Q: Which surface does the binder cover? The target is a bacterial globin, and the starting design is a 94-residue minibinder.

Target: MRPLDDQDLYATIGEDGFARLVAAFYRQVPGDDILGPMYPPHDLPGAEARLRDFLVGRFGGPPRYVEQRGHPRLRMRHMPFVVDARARDRWVSLMTRALDDTALPPDADALLRAFFEAVATHMINRE

Starting binder: SDDDDDDDSEEGRFRRLIRRRRRKLQMGLIKDMMAILKKAIDDDDSDDEDKKLYRKYYNILAAIYILLANAGDNGNYDEKAVAEAIFKIFLLLT

Modelled complex:
């Protein structure tokens, strides 16, 4: 048995798996004291779609994010926000809870945890 | 049955495997982010100040990609700084 490959993940959990994971993450964001202020309320549906479509394309699904017009997040260059270690750690914490809640198949869960650790930090489980 | 490898303990080999997998995941992520930024740079609807920002992040990611492509599995670069830069740009795009 070989490990689950990045490009097999979409075939494994489908559009629904990514949608459930990202929805579970973003349900937590409005009430979060660190991440919530980073998103104007009108941008939350867009942020959810962007993260979902990014992950779908990253992991073997259709490349919708790359083909989208406009980049609303970067076009908000006049909106100040700070991305520091506190924001990164909170992002990982909420995504870890989202993974727990979504209960994806074990191989898919393990791949996504490794990916989010690689995205945010190489040292998440260091003391 | 023995541990006669000099610097190839099971822990060392496992750590190198983890670094290799992380590096591959990071490089794939960087390619996807660069594609998004390239499309934004080429978009006629983007104004010149936004394009400067897109090019800045594109160039940072390209430099990190080259660094990772040439890196070994022994942690011969500032892995924390690389991960932090990747995450910041990822969050800006999502």
């Amino acid at each position: 048995m070989r490990p689950l490959d990045d490009q097999d993940l979409y075939a494994t959990i489908g559009e629904d798996g990514f949608a459930r994971l990202v929805a579970a993450f973003y349900r937590q964001v409005p009430g979060d004291d660190i991440l919530g202020p980073m998103y104007p309320p009108h941008d939350l549906p867009g942020a959810e779609a962007r993260l979902r479509d990014f992950l779908v394309g990253r992991f073997g699904g259709p490349p919708r994010y790359v083909e989208q017009r406009g980049h609303p997040r970067l076009r908000m260059r006049h909106m100040p926000f700070v991305v520091d270690a506190r924001a990164r750690d909170r992002w990982v914490s909420l995504m870890t809870r989202a993974l727990d809640d979504t209960a994806l198949p074990p191989d898919a869960d393990a791949l996504l945890r490794a990916f989010f650790e690689a995205v945010a930090t190489h040292m998440i489980n260091r003391e | 049955s023995d541990d006669d490898d000099d610097d190839d303990s099971e822990e060392g080999r496992f750590r190198r495997l983890i670094r290799r997998r992380r590096r591959k995941l990071q490089m794939g992520l960087i390619k996807d982010m660069m594609a998004i930024l390239k499309k934004a740079i080429d978009d006629d609807d983007s104004d010149d100040e936004d394009k400067k920002l897109y090019r800045k992040y594109y160039n940072i990611l390209a430099a990190i990609y080259i660094l990772l492509a040439n890196a070994g599995d022994n942690g011969n670069y500032d892995e924390k700084a690389v991960a932090e830069a990747i995450f910041k740009i990822f969050l800006l795009l999502t």

A: It covers a largely helical, nonpolar patch that includes the target's Phe54, Trp91, Phe115 and Val119, bordered by arginines and loops. The binder's first and third helices make most of the contact. All structures and binding effects here are computed, not measured.

Q: The first step puts phenylalanine in place of the binder's Leu29 and arginine in place of Lys39. Is the variant predicted to bind less or more avidly than the start?

A: Equally avidly, so the start remains the baseline. Phe29 meets the same target residues as leucine, Phe54, Phe115 and Val119, apparently trading one greasy side chain for another. Arg39 stays against the target's Val66 and Glu67 but loses lysine's hydrogen bonds to their backbone.

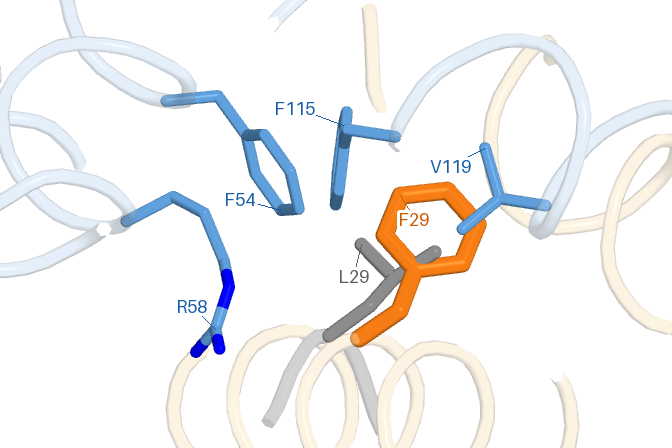
Phenylalanine in place of Leu29, by the target's Phe54, Phe115 and Val119, with the old side chain gray, the new one orange and target residues blue. Dashes in these pictures mark polar contacts in a single prediction; the description keeps to bonds found in a majority of the models.

Q: With leucine in place of Ala35 and phenylalanine in place of Leu92, would you expect a stronger or weaker binder?

A: Stronger, and both substitutions enter the baseline. Ala35 touched the target's Val66 and Leu92 its Phe81, yet neither replacement holds a steady contact. The binder's loop residue Asp43 gains a hydrogen bond to the target's His71, but the contacts do not clearly explain the improvement.

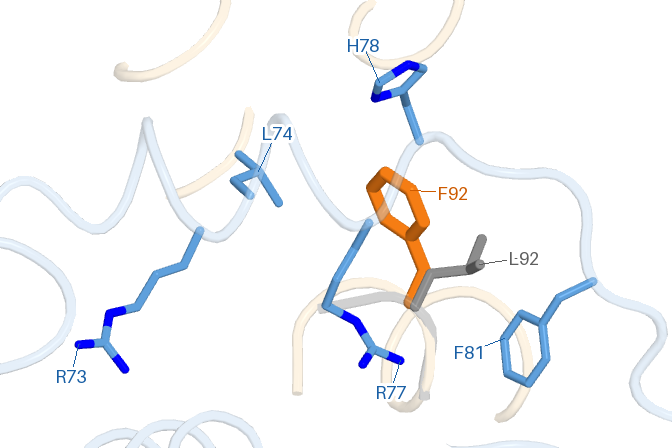
Phenylalanine in place of Leu92, near the target's Leu74, Arg77 and Phe81.

Q: Do tyrosine in place of Asp50 and asparagine in place of Lys80 make the modelled association less stable?

A: No, stability is about the same, and the baseline stays. In the second helix, Tyr50 reaches the target's Arg75, where aspartate had no steady partner in this baseline. Asn80 keeps lysine's contact with the target's His122 and adds a hydrogen bond to its Met123 backbone. The bond from the binder's Asp43 disappears, perhaps offsetting these gains.

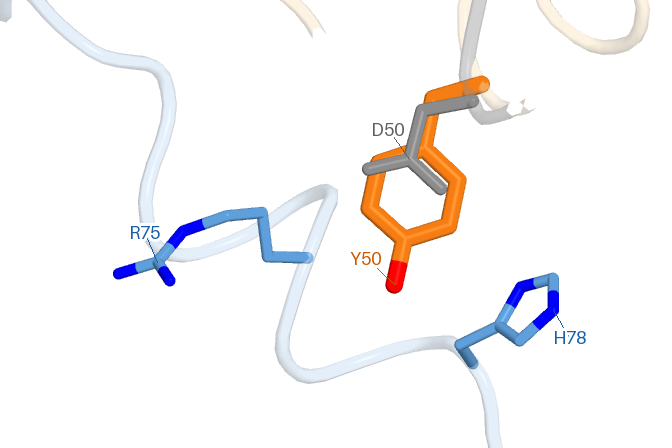
Tyrosine in place of Asp50, with the target's Arg75 and His78.

Q: Is predicted binding less or more avid with histidine in place of Leu25 and tyrosine in place of Phe87?

A: Far less avid, so both are dropped. The neighbours are unchanged: the target's Ala114, Phe115 and Ala118 for position 25, and its Val83, Arg88, Trp91, Val119 and Ala120 for position 87. Both substitutions bring polar atoms into mostly nonpolar surroundings. Burying tyrosine's hydroxyl may be costly, but this pair cannot separate the effects.

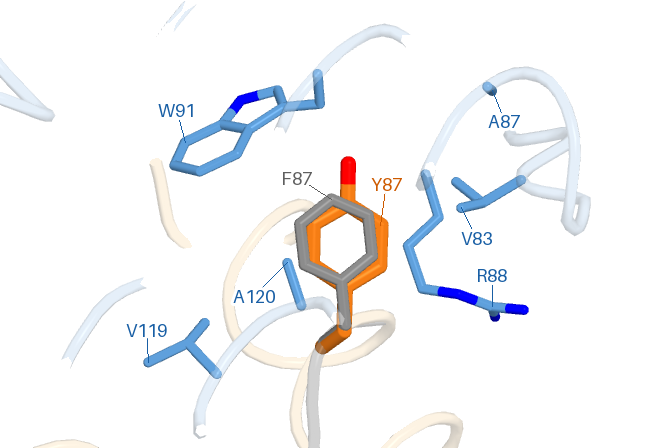
Tyrosine in place of Phe87, among the target's Val83, Arg88, Trp91 and Val119.

Q: Would glutamate in place of Arg15 and lysine in place of Arg21 give a stronger or weaker predicted binder?

A: Weaker, and neither is kept. Both sit at the fringe, on the first helix. Arg15 grazed the target's Ile124, which glutamate does not. Arg21 brushed the target's Pro3, Leu111 and Ala114, while lysine reaches only Ala114. Such faint contacts explain little.

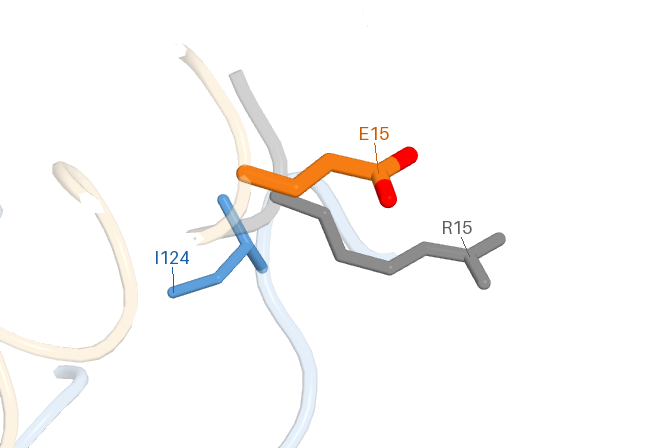
Glutamate in place of Arg15, near the target's Ile124.

Q: Do glycine in place of Gln26 and glutamate in place of Leu53 make the computed association less stable?

A: Yes, it becomes less stable, and the baseline holds. Gln26 lay against the target's Ala118 and hydrogen-bonded to its backbone. Glycine loses that bond and may loosen the helix, as the binder's Arg22 and Leu25 also leave Ala118. Glu53 only skims the target's Arg77, where leucine had no steady contact.

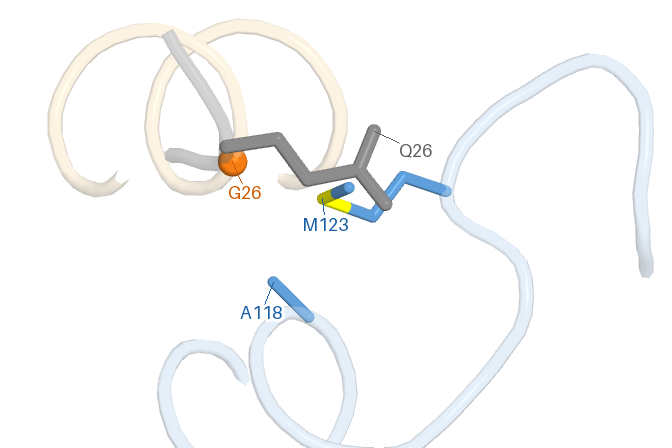
Glycine in place of Gln26, beside the target's Ala118 and Met123.

Q: Next come serine in place of Asp43 and glutamate in place of Asp47. Is binding expected to be less or more avid?

A: Equally avid, leaving the baseline as it is. Ser43 gives up the hydrogen bond to the target's His71, while the longer Glu47 makes a salt bridge to its Arg77 that Asp47 lacked in this baseline. These loop contacts may cancel, or both may matter little.

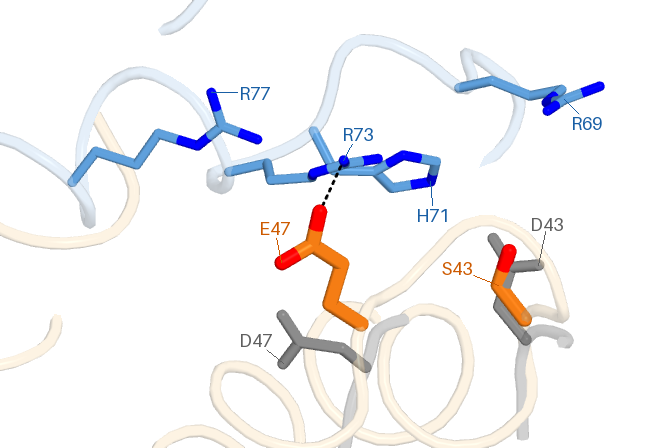
Serine in place of Asp43 and glutamate in place of Asp47, with the target's His71 and Arg77.

Q: With aspartate in place of both Gly28 and Ser46, would you call the modelled binder stronger or weaker?

A: Weaker, so neither goes forward. Gly28 lightly touched the target's Arg58. Asp28 forms a salt bridge with it, but also approaches the target's like-charged Asp6, and the binder's Asp32 no longer rests against Arg58. Repulsion and competition plausibly outweigh the new bridge. Position 46 has no steady contact either way.

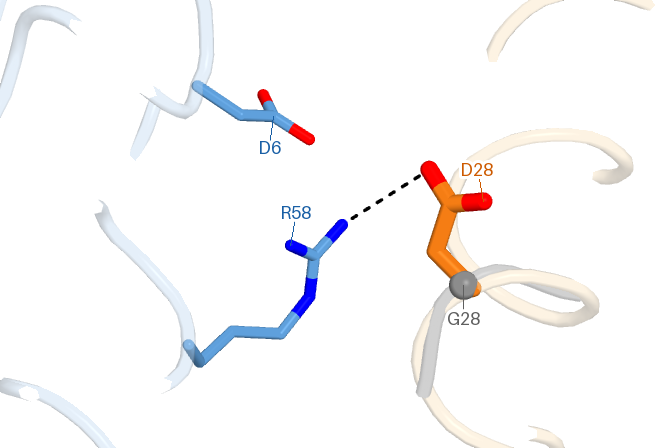
Aspartate in place of Gly28, near the target's Asp6 and Arg58.

Q: Do proline in place of Leu29 and aspartate in place of Phe92 destabilize the predicted association?

A: Yes, severely, and both are discarded. No reliable bound arrangement emerges, so the new contacts are unknown. Proline probably disrupts the first helix where leucine met the target's Phe54, Phe115 and Val119. Aspartate adds charge to a nonpolar stretch of the third helix, although Phe92 had no steady target contact.

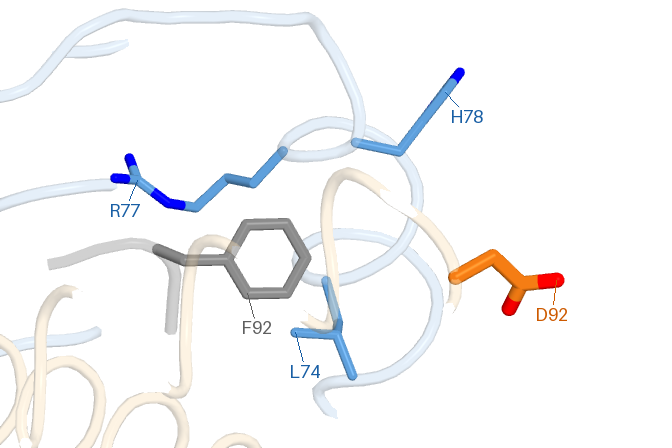
Aspartate in place of Phe92, laid onto the earlier design's pose near the target's Leu74, Arg77 and His78.

Q: Does the model bind less or more avidly with proline in place of Ile18 and glutamate in place of Leu29?

A: Far less avidly, and the baseline stands. Glu29 puts a carboxylate among leucine's nonpolar partners, the target's Phe54, Phe115 and Val119, and the binder's Asp32 loses its salt bridge to the target's Arg58. Pro18 loses isoleucine's faint touch on the target's Met123. Buried charge, a kinked helix or both could be responsible.

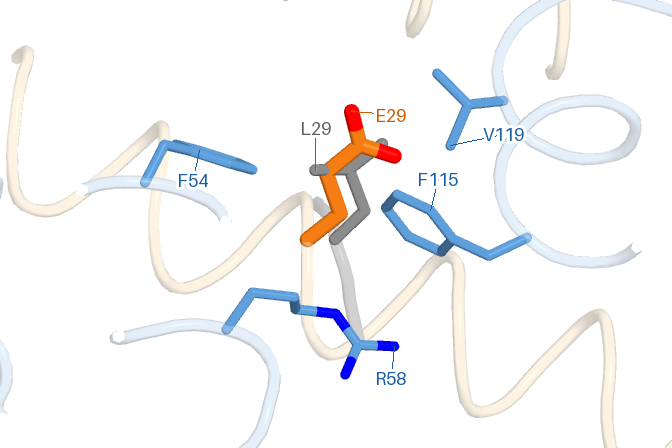
Glutamate in place of Leu29, among the target's Phe54, Arg58, Phe115 and Val119.

Q: Would asparagine in place of Leu25 and leucine in place of Phe92 make a stronger or weaker predicted binder?

A: Neither; it is comparable, and the baseline is unchanged. Asn25 only grazes the target's Ala114, Phe115 and Ala118, which leucine covered, while Leu92 picks up the target's Leu74. The third helix gains other contacts too, which may compensate. A polar residue at position 25 can apparently be tolerated.

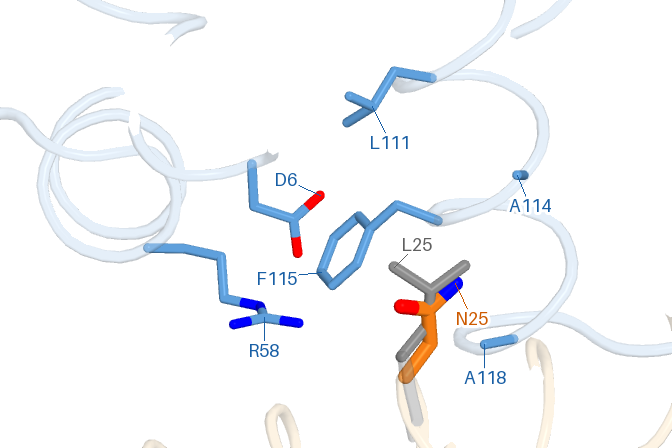
Asparagine in place of Leu25, near the target's Ala114, Phe115 and Ala118.

Q: Is the computed association less stable with proline in place of Asp43 and methionine in place of Ile86?

A: No, it is about as stable, so the baseline remains. Pro43 loses the bond to the target's His71, again suggesting that it is dispensable, and a loop accommodates proline more readily than a helix. Met86, like isoleucine, only brushes the target's Val119, adding a light touch on its Ala118.

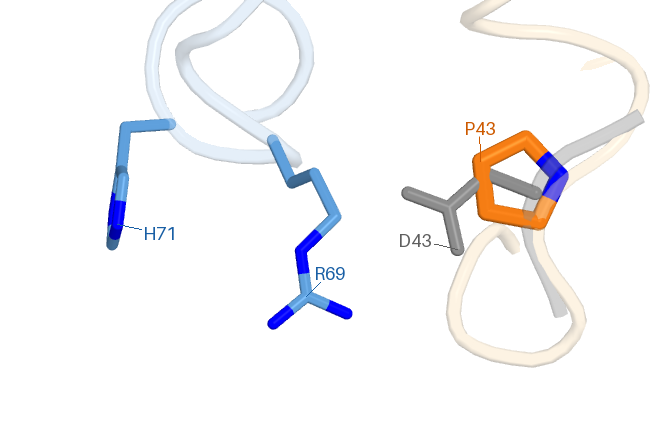
Proline in place of Asp43, near the target's Arg69 and His71.

Q: With lysine in place of Leu25 and glutamine in place of Leu93, is predicted binding less or more avid?

A: Far less avid, and both are set aside. Lys25 keeps the target's Ala118 but loses its Ala114 and Phe115, and the binder's Gln26 loses its hydrogen bond. Gln93 retains the backbone bond to the target's Tyr65. A long, charged side chain may suit position 25 less than small, neutral asparagine, though Gln93 could contribute.

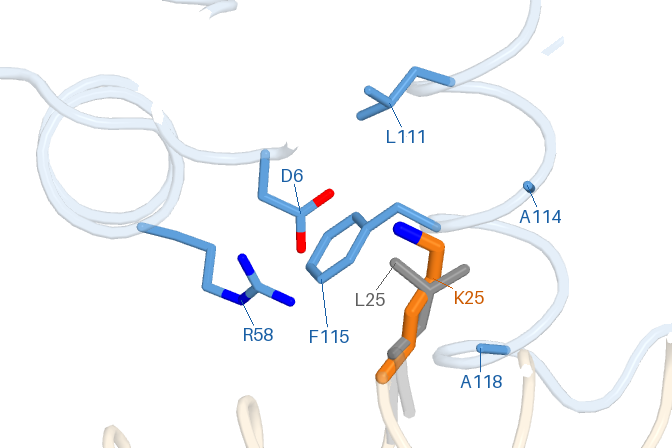
Lysine in place of Leu25, by the target's Ala114, Phe115 and Ala118.

Q: Would you expect a stronger or weaker binder with lysine in place of Arg19 and arginine in place of Lys39?

A: Neither; it is comparable, and the baseline carries on. Lys19 loses arginine's contact with the target's Ile124, while Arg39 lies against its Val66 as lysine did. Both keep their charge, and position 39 again seems to accept either basic residue.

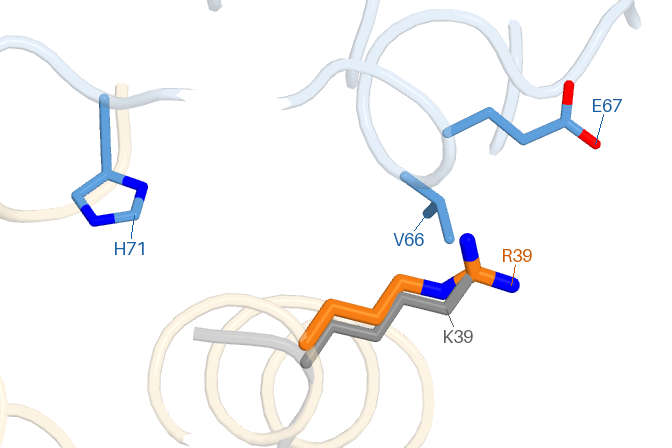
Arginine in place of Lys39, beside the target's Val66 and Glu67.

Q: Do glutamine in place of Tyr54 and tyrosine in place of Phe87 make the modelled association less stable?

A: Yes, much less stable, so neither is adopted. The binder's Tyr54 had no steady contact in this baseline, and glutamine just reaches the target's Leu74. Tyr87 occupies phenylalanine's pocket by the target's Trp91 and Val119. Both variants with Tyr87 fall sharply, which points to its hydroxyl, although it never appears alone.

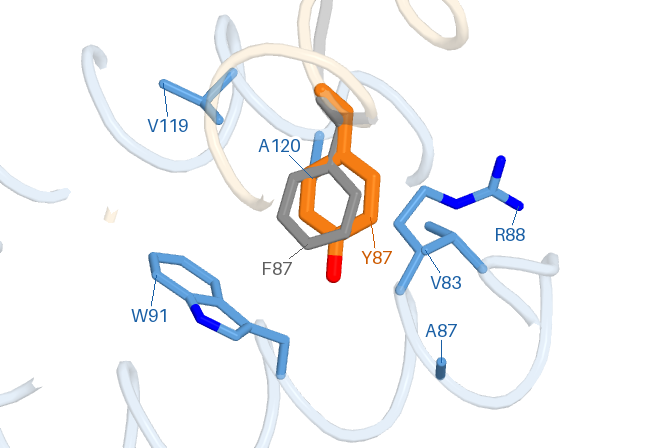
Tyrosine in place of Phe87, surrounded by the target's Val83, Trp91, Val119 and Ala120.

Q: With alanine in place of Leu29 and isoleucine in place of Leu91, is binding predicted to be less or more avid?

A: More avid, and both join the baseline. Ala29 keeps only the target's Phe115. Ile91 trades leucine's contact with the target's Val83 for its Phe81 and Trp91, and adds a backbone hydrogen bond to its Arg73. The binder's Ile86 also settles against the target's Val119. A smaller residue at 29 may let the third helix seat more closely, but neither substitution can take the credit alone.

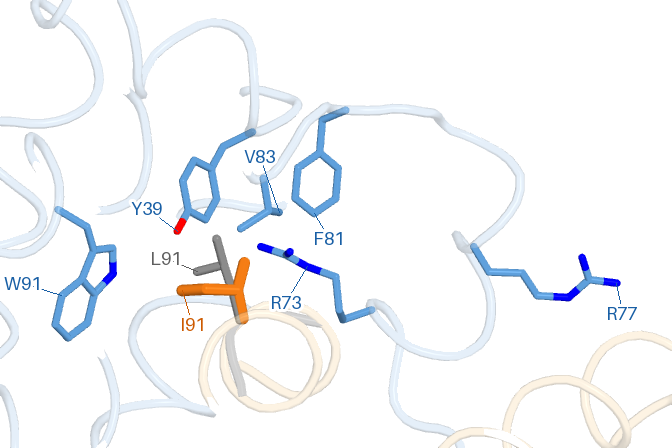
Isoleucine in place of Leu91, near the target's Arg73, Phe81, Val83 and Trp91.

Q: Which design is best overall?

A: This last baseline, with Ala29, Leu35, Ile91 and Phe92. It is predicted to bind far better than the start, with a confidently modelled interface. Here Leu35 does contact the target's Val66, and Phe92 its Leu74 and Arg77.

Final binder: SDDDDDDDSEEGRFRRLIRRRRRKLQMGAIKDMMLILKKAIDDDDSDDEDKKLYRKYYNILAAIYILLANAGDNGNYDEKAVAEAIFKIFIFLT

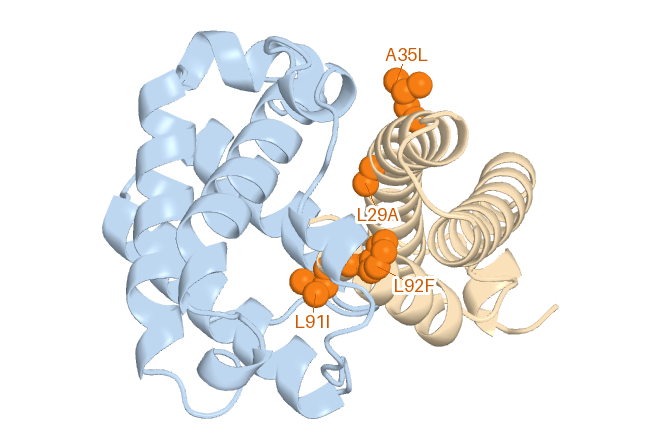
The whole final complex, with the target pale blue, the binder pale orange and side chains that differ from the start as orange spheres.

Q: What does this target want from a binder?

A: The predictions favor a nonpolar core on the third helix: Phe87 by the target's Trp91 and Val119, Phe90 by its Leu51 and Phe54 (a position never varied), and Ile91 by its Phe81. On the first helix, they favor leucine at 25 and a nonpolar residue at 29, where alanine suffices, both facing the target's Phe115. Around these, the best model has Gln26 bonding to the target's Ala118 backbone, and Asp32, Asp50 and Glu84 pairing with its Arg58, Arg77 and Arg88. Positions 39 and 43 appear more forgiving.

On the evidence of paired substitutions, the predictions argue against tyrosine at 87, charge at 25 or 29, histidine at 25, proline or added glycine in the first helix, and an acid at 28 beside the target's Asp6.